Varying a minibinder against a Cryobacterium oxidoreductase

The surface this binder covers is built from helices, loops and a few stretches of strand, with aromatic and aliphatic side chains lying among many arginines. It belongs to a deazaflavin-dependent oxidoreductase of the nitroreductase family, from Cryobacterium. All structures and binding effects here are predicted by computation, and none has been measured.

The target, possibly one domain of the full protein: MSFDDRHRQMYSGGRPGRAALRSNRFMGRLAASGLLGWWLIRLDTVNPKSGTPLRLPLVTARVDRRRYVVSMLGQGARWVRNVRAADGRVSIRAGMSRAVQLTEVDVGRRPAIIKNYLQRAPGARPHIPVDKDAPVAEFAAIAADYPVFEIGRVR

The starting minibinder, 92 residues long: DPRADVLYYLDRFREAAERNGLGLDDLDNPELRALGREFNRLLLRIVRRHGDPTFLDLFREALRDPEYRDAATLALRAMTGYFFDDDFDDDG

Here is the predicted structure of the unmutated complex.
């Protein structure tokens, strides 16, 4: 790979293959395949009013052996609405489908989780206005804006 | 030959990780990020020409092979770090 190839990628507006890269159908299939274990999962939700399914791939965070999903688009994300309306009862596919309980994490616990998430998910960094290498405490100022859910078993 | 192309890139991911001292969670390295973009282009070509099952089968094989397991994991993680849109539909 030449210097010129890297330059052309940058110069083309950083968007070669963007239409294909925005196709979340493939990323959802990759997540559902289980090839990445629980690093990349497909979250399956339903709109509470229409019953319309909303399925999306999410990179998970892991802190102290617990797993989480983070809304990089913040409080207005449709999947967050769907999860809250279902009282956290949704399903995840990463190979097999499993019913899970998503439990919303208190704002004070979010900083460490969001920081871990940014290590795993470079694509989220432009959406979350704290540097991935900043001290955990600096995430406190924005933590309320980014919902975090712990992934647990249904019991 | 999609298998040969995938293995070529997996070797490059392994070499980049070794050269830069990267673990499976170290997705920031500029060389790794550049490889991730190139690999995304290959992935999309394989899927377009040969379909999703061909890509998935090649990666299942690589993940079972101790020689390629870490490189395949790193390549997939590097690729997925650039595809975040909370608001998608899925075909099922």

Each step is compared with the baseline, the best design up to that point.

What happens with glutamate in place of Arg77, in the binder's fourth helix? The mutation is predicted to weaken binding greatly, and is dropped. Arg77 lies against the target's Trp39, whereas the variant cannot be placed reliably. Arginine's long, positive side chain suits an aromatic ring, and a shorter, negative one probably cannot stand in.

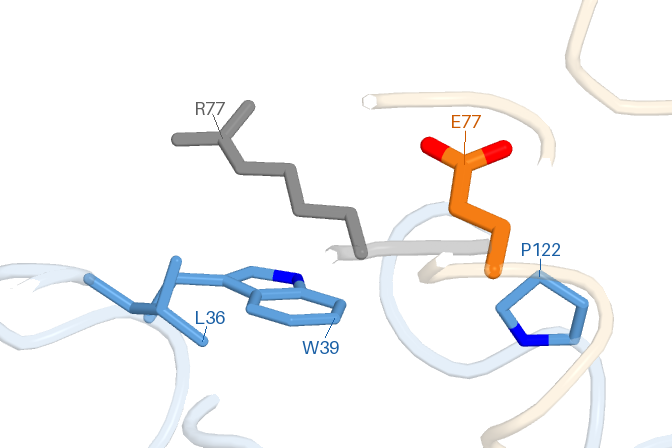
Glutamate (orange) in place of the binder's Arg77 (gray), with target residues Leu36, Trp39 and Pro122 in blue. Only one of the repeated predictions is pictured each time, with dashes for its possible hydrogen bonds; a bond that most other predictions lack is treated as absent in the text.

What about phenylalanine in place of Val47, in the second helix, together with isoleucine in place of Phe88, in the tail? By the model, the pair is about as likely to bind, so the baseline stands. Phe47 keeps valine's contact with the target's Phe26 and also reaches Arg29. Position 88 trades packing against the target's Asn24, Leu56 and Pro57 for a backbone hydrogen bond to Arg78, which also gains a salt bridge from the binder's Asp86. Gains and losses may cancel.

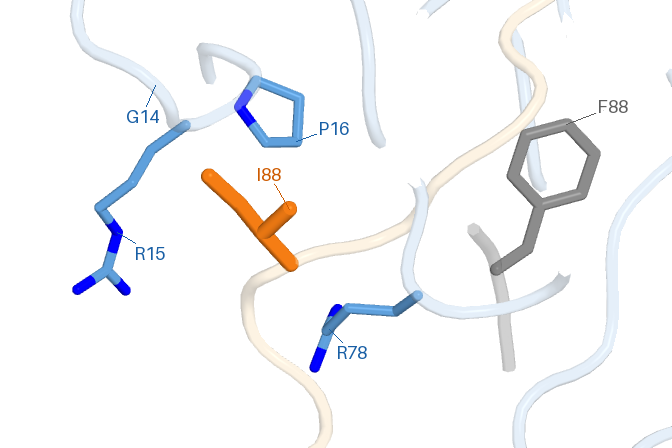
Isoleucine in place of Phe88, with the old binder overlaid on the new pose, near target residues Arg15, Pro16 and Arg78.

How does glycine fare in place of Leu43, in the second helix? The calculation favors it, and Gly43 enters the baseline. Leucine only grazes the target's Phe26, and glycine makes no lasting contact. Elsewhere, the binder's Phe84 and Asp87 lose their packing against the target's Met72 and Arg78, respectively. The contacts do not explain the gain.

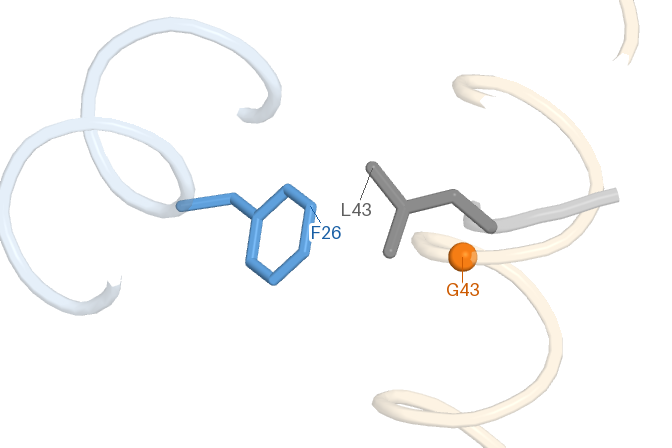
Glycine in place of Leu43, beside the target's Phe26.

What does methionine do in place of Val47? It makes the design less likely to bind, by the model, so valine stays. Both side chains rest on the target's Phe26, and the binder's Asn40, Phe84 and Asp86 even gain contacts with the target's Phe26, His7 and Pro16, respectively. The loss has no evident cause in the contacts, though flexible methionine may cost more to hold still.

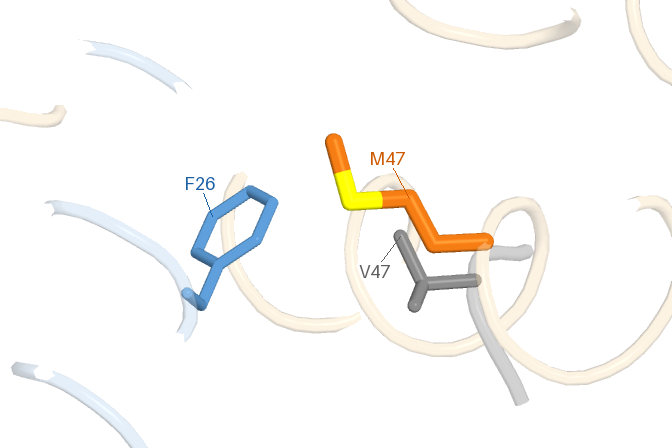
Methionine in place of Val47, beside the target's Phe26.

And tyrosine in place of Phe83, in the loop after the fourth helix? Predicted binding is essentially unchanged, and the mutation is not kept. Either ring lies against the target's Met27, while the binder's Asp87 regains its packing with the target's Arg78. The added hydroxyl seems tolerated without contributing much.

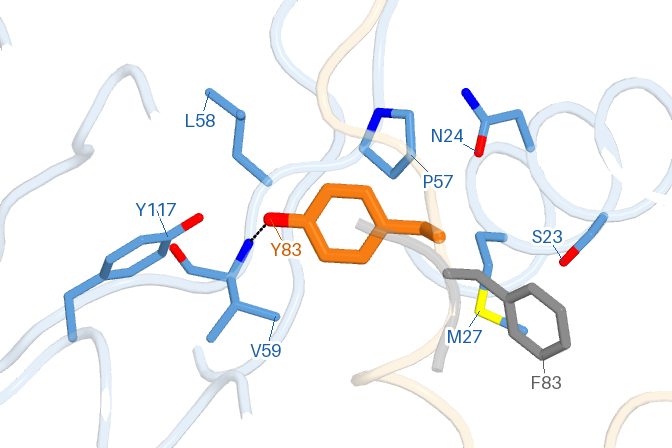
Tyrosine in place of Phe83, among target residues including Asn24, Met27, Pro57 and Val59.

What follows from proline in place of Leu27, in the loop before the second helix? The calculation strongly disfavors it, and leucine remains. In the baseline Leu27 touches the target's Pro122; with proline, no dependable arrangement of the complex emerges. Proline has less reach and restricts the backbone, and either could be responsible.

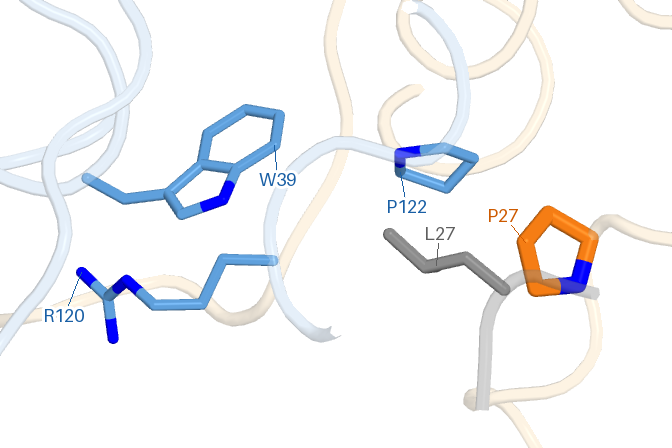
Proline in place of Leu27, with the target's Trp39, Arg120 and Pro122.

How about asparagine in place of Leu27, along with isoleucine in place of Val47? This design is far less likely to bind, by the model, and neither mutation is kept. The original residues meet the target's Pro122 and Phe26, respectively, but the variant's position is too uncertain to assign contacts. Given the proline result, losing the hydrophobic leucine is a plausible cause, although isoleucine may share the blame.

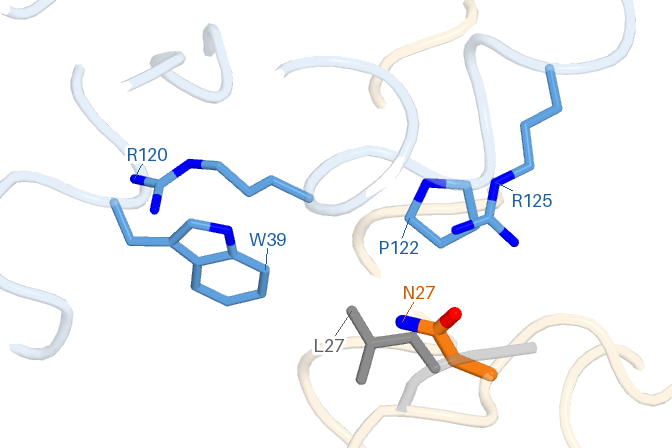
Asparagine in place of Leu27, with the target's Trp39, Arg120, Pro122 and Arg125.

What comes of isoleucine in place of Gly81, just past the fourth helix? The calculation has no real preference, so glycine stays. Both residues form a backbone-to-backbone hydrogen bond with the target's Gly123, a bond that needs no particular side chain. Isoleucine adds packing against the target's Pro122. Meanwhile the binder's Phe84 picks up the target's His7, and the binder's Arg60 leaves the target's Leu35, with no net benefit.

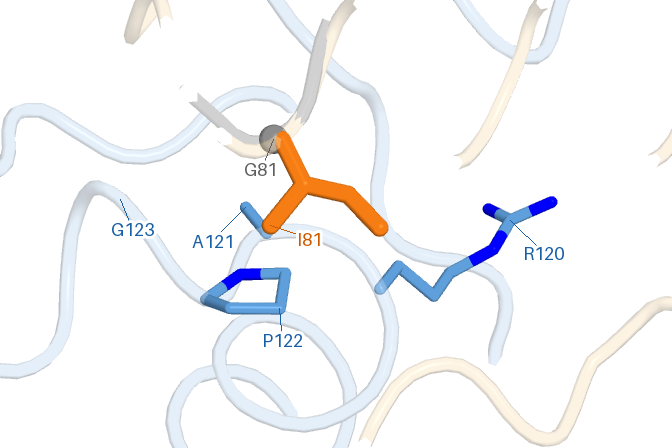
Isoleucine in place of Gly81, alongside the target's Arg120, Ala121, Pro122 and Gly123.

What is the effect of arginine in place of Phe83? Binding is predicted to weaken sharply, and the baseline holds. Phenylalanine sits against the target's Met27, while the arginine variant finds no convincing fit. A positive charge is probably unwelcome beside a hydrophobic residue on an already arginine-rich surface.

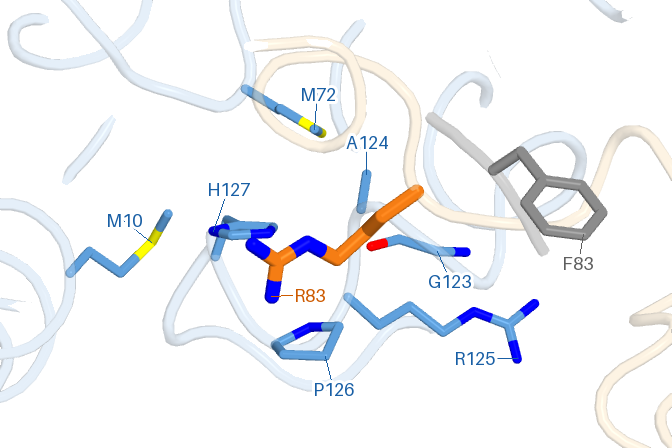
Arginine in place of Phe83, overlaid on the earlier design's pose, with target residues including Met72, Arg125 and His127.

And aspartate in place of Gly92, at the tip of the binder's tail? By the model, binding is about equally likely, and glycine is retained. Neither residue holds on to the target, which fits the result. New contacts from the binder's Leu56, Phe84 and Asp86 to the target's Leu30, Met72 and Ala77, respectively, bring no clear advantage.

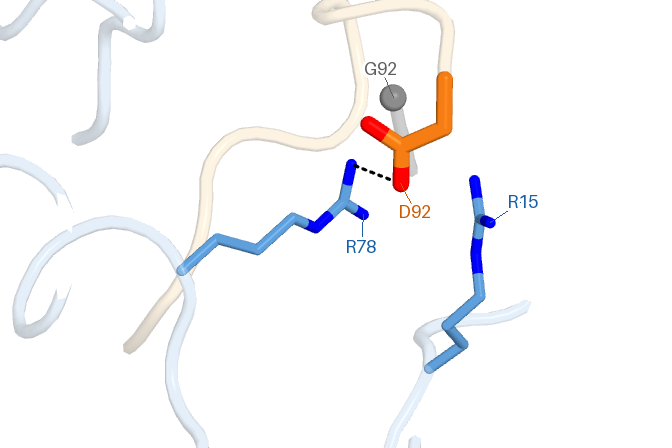
Aspartate in place of Gly92, with the target's Arg15 and Arg78.

How does methionine do in place of Phe59, in the third helix? It is predicted to strengthen binding, and Met59 joins Gly43 in the baseline. Old and new side chains alike merely brush the target's Leu35, so the contacts offer no explanation. Perhaps the slimmer, more adaptable methionine fits this margin of the interface more easily.

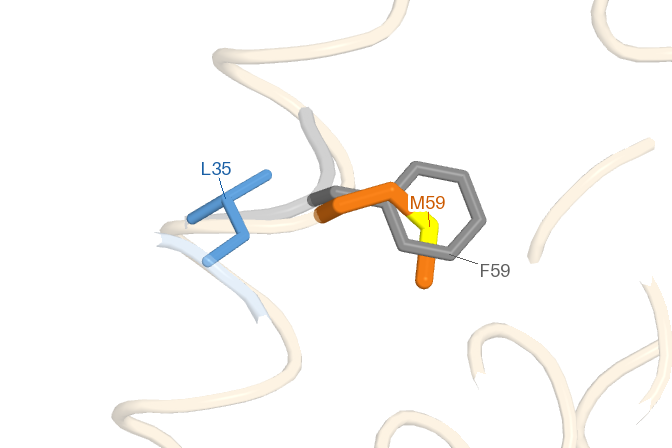
Methionine in place of Phe59, near the target's Leu35.

What if the fourth helix carries aspartate in place of Arg77 and valine in place of Met79? The pair is heavily disfavored by the calculation and is set aside. In the baseline, Arg77 rests on the target's Trp39, and Met79 on the target's Phe26 and Met27; the variant has no trustworthy placement. The result echoes glutamate at position 77, but the shorter, branched valine could contribute too.

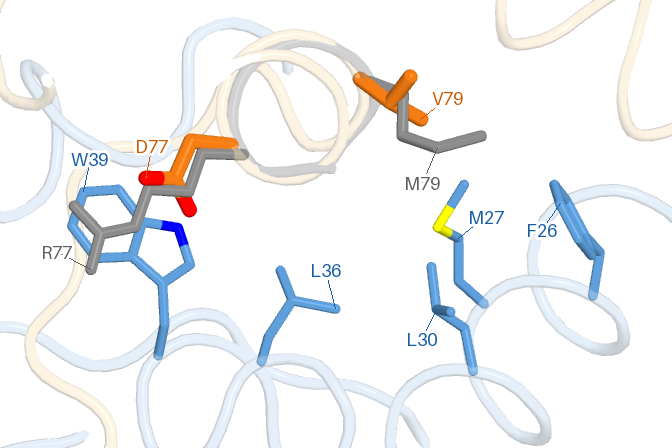
Aspartate in place of Arg77 and valine in place of Met79, overlaid on the earlier design's pose, with target residues including Phe26, Met27 and Trp39.

What does histidine do in place of Asp89, in the tail? Predicted binding hardly moves, and the baseline is unchanged. Aspartate lies against the target's Arg78 and forms a salt bridge with it, whereas histidine has no persistent partner. That bridge appears dispensable, as charge pairs on mobile tails often are.

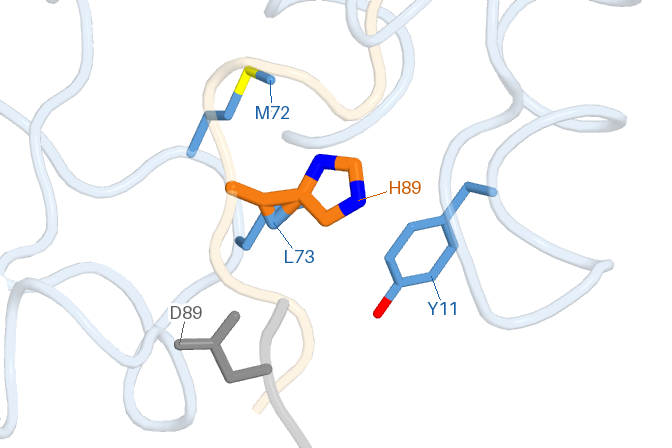
Histidine in place of Asp89, with the old binder overlaid on the new pose, and the target's Tyr11, Met72 and Leu73.

What about tyrosine in place of Met59, combined with glutamate in place of Phe88? By the model, the variant is much less likely to bind, and both mutations are dropped. Beforehand, Met59 skims the target's Leu35 and Phe88 leans on the target's Pro16; afterward, the complex cannot be modelled with confidence. Added bulk at 59, a charge replacing the ring at 88, or both could be at fault.

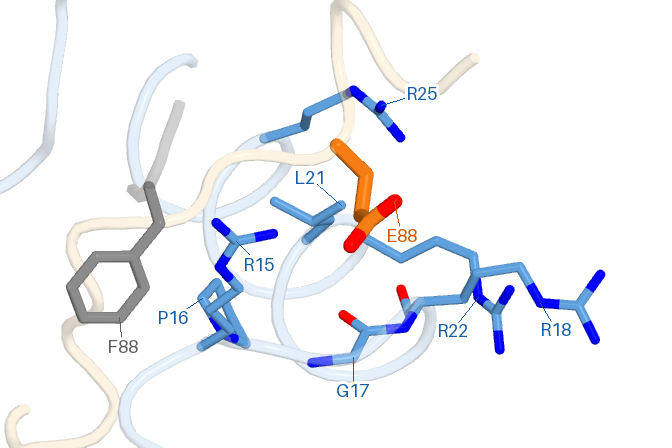
Glutamate in place of Phe88, overlaid on the earlier design's pose, with target residues including Arg15, Pro16 and Arg18.

What happens with phenylalanine in place of Val47 and serine in place of Phe83? The calculation favors the pair, and both are carried forward. Where valine meets only the target's Phe26, Phe47 spans Arg25, Phe26 and Arg29. Ser83 gives up phenylalanine's packing against the target's Met27, Leu40, Pro57, Leu58 and Val59, and only lightly touches Asn24 and Met72. The binder's Arg33 gains a hydrogen bond to the backbone of the target's Gln119 and packing against Pro122, while the binder's Arg37 and Tyr82 leave the target's Phe3. The binder may be settling differently, and neither mutation can be credited, since neither is tried alone.

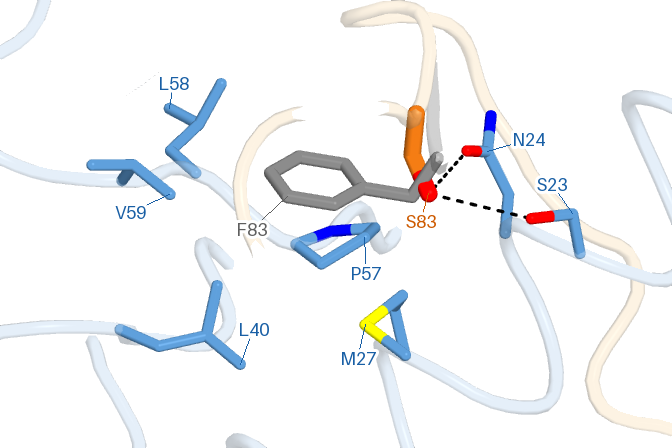
Serine in place of Phe83, with target residues including Asn24, Met27, Leu40 and Pro57.

The best design overall carries Gly43, Phe47, Met59 and Ser83. By the model, it is far more likely to bind than the start, and its interface is predicted with confidence.

Its sequence: DPRADVLYYLDRFREAAERNGLGLDDLDNPELRALGREFNRLGLRIFRRHGDPTFLDLMREALRDPEYRDAATLALRAMTGYSFDDDFDDDG

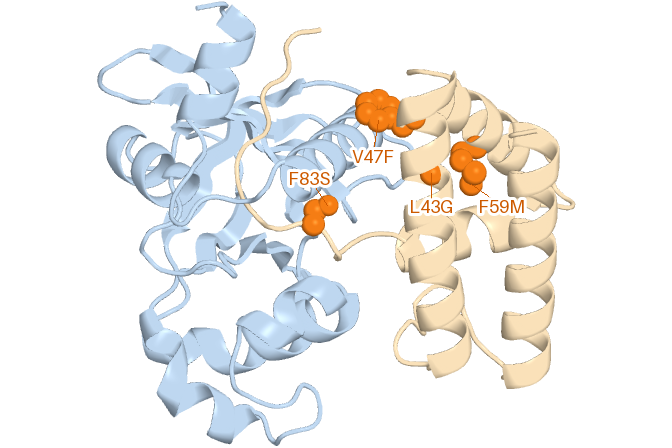
The whole final complex, with the target pale blue, the binder pale orange and the side chains that differ from the start as orange spheres.

So what does this target want from a binder? The predictions favor hydrophobic cover for the target's Phe26, Leu30, Leu35 and Leu36, supplied by the binder's Leu44, Phe47, Phe55, Leu56, Leu63, Leu76 and Met79. Around that patch, the binder's Asp52 and Asp28 pair with the target's Arg29 and Lys132, though no step tests those bridges, and the backbone at binder position 81 bonds to the target's Gly123. The clearest preferences are for the binder's Arg77 and Leu27, which both end up against the target's Trp39.

At the margins of the binder's interface, the predictions favor glycine at 43 and methionine at 59, for reasons the contacts leave open, and they favor phenylalanine at 47 when it comes with serine at 83. Positions 81, 89 and 92 tolerate the replacements tried. The calculations argue against an acid at 77, proline at 27, arginine at 83 and methionine at 47. They also cast doubt on asparagine at 27, isoleucine at 47, tyrosine at 59, valine at 79 and glutamate at 88, although each of these appears only alongside another mutation.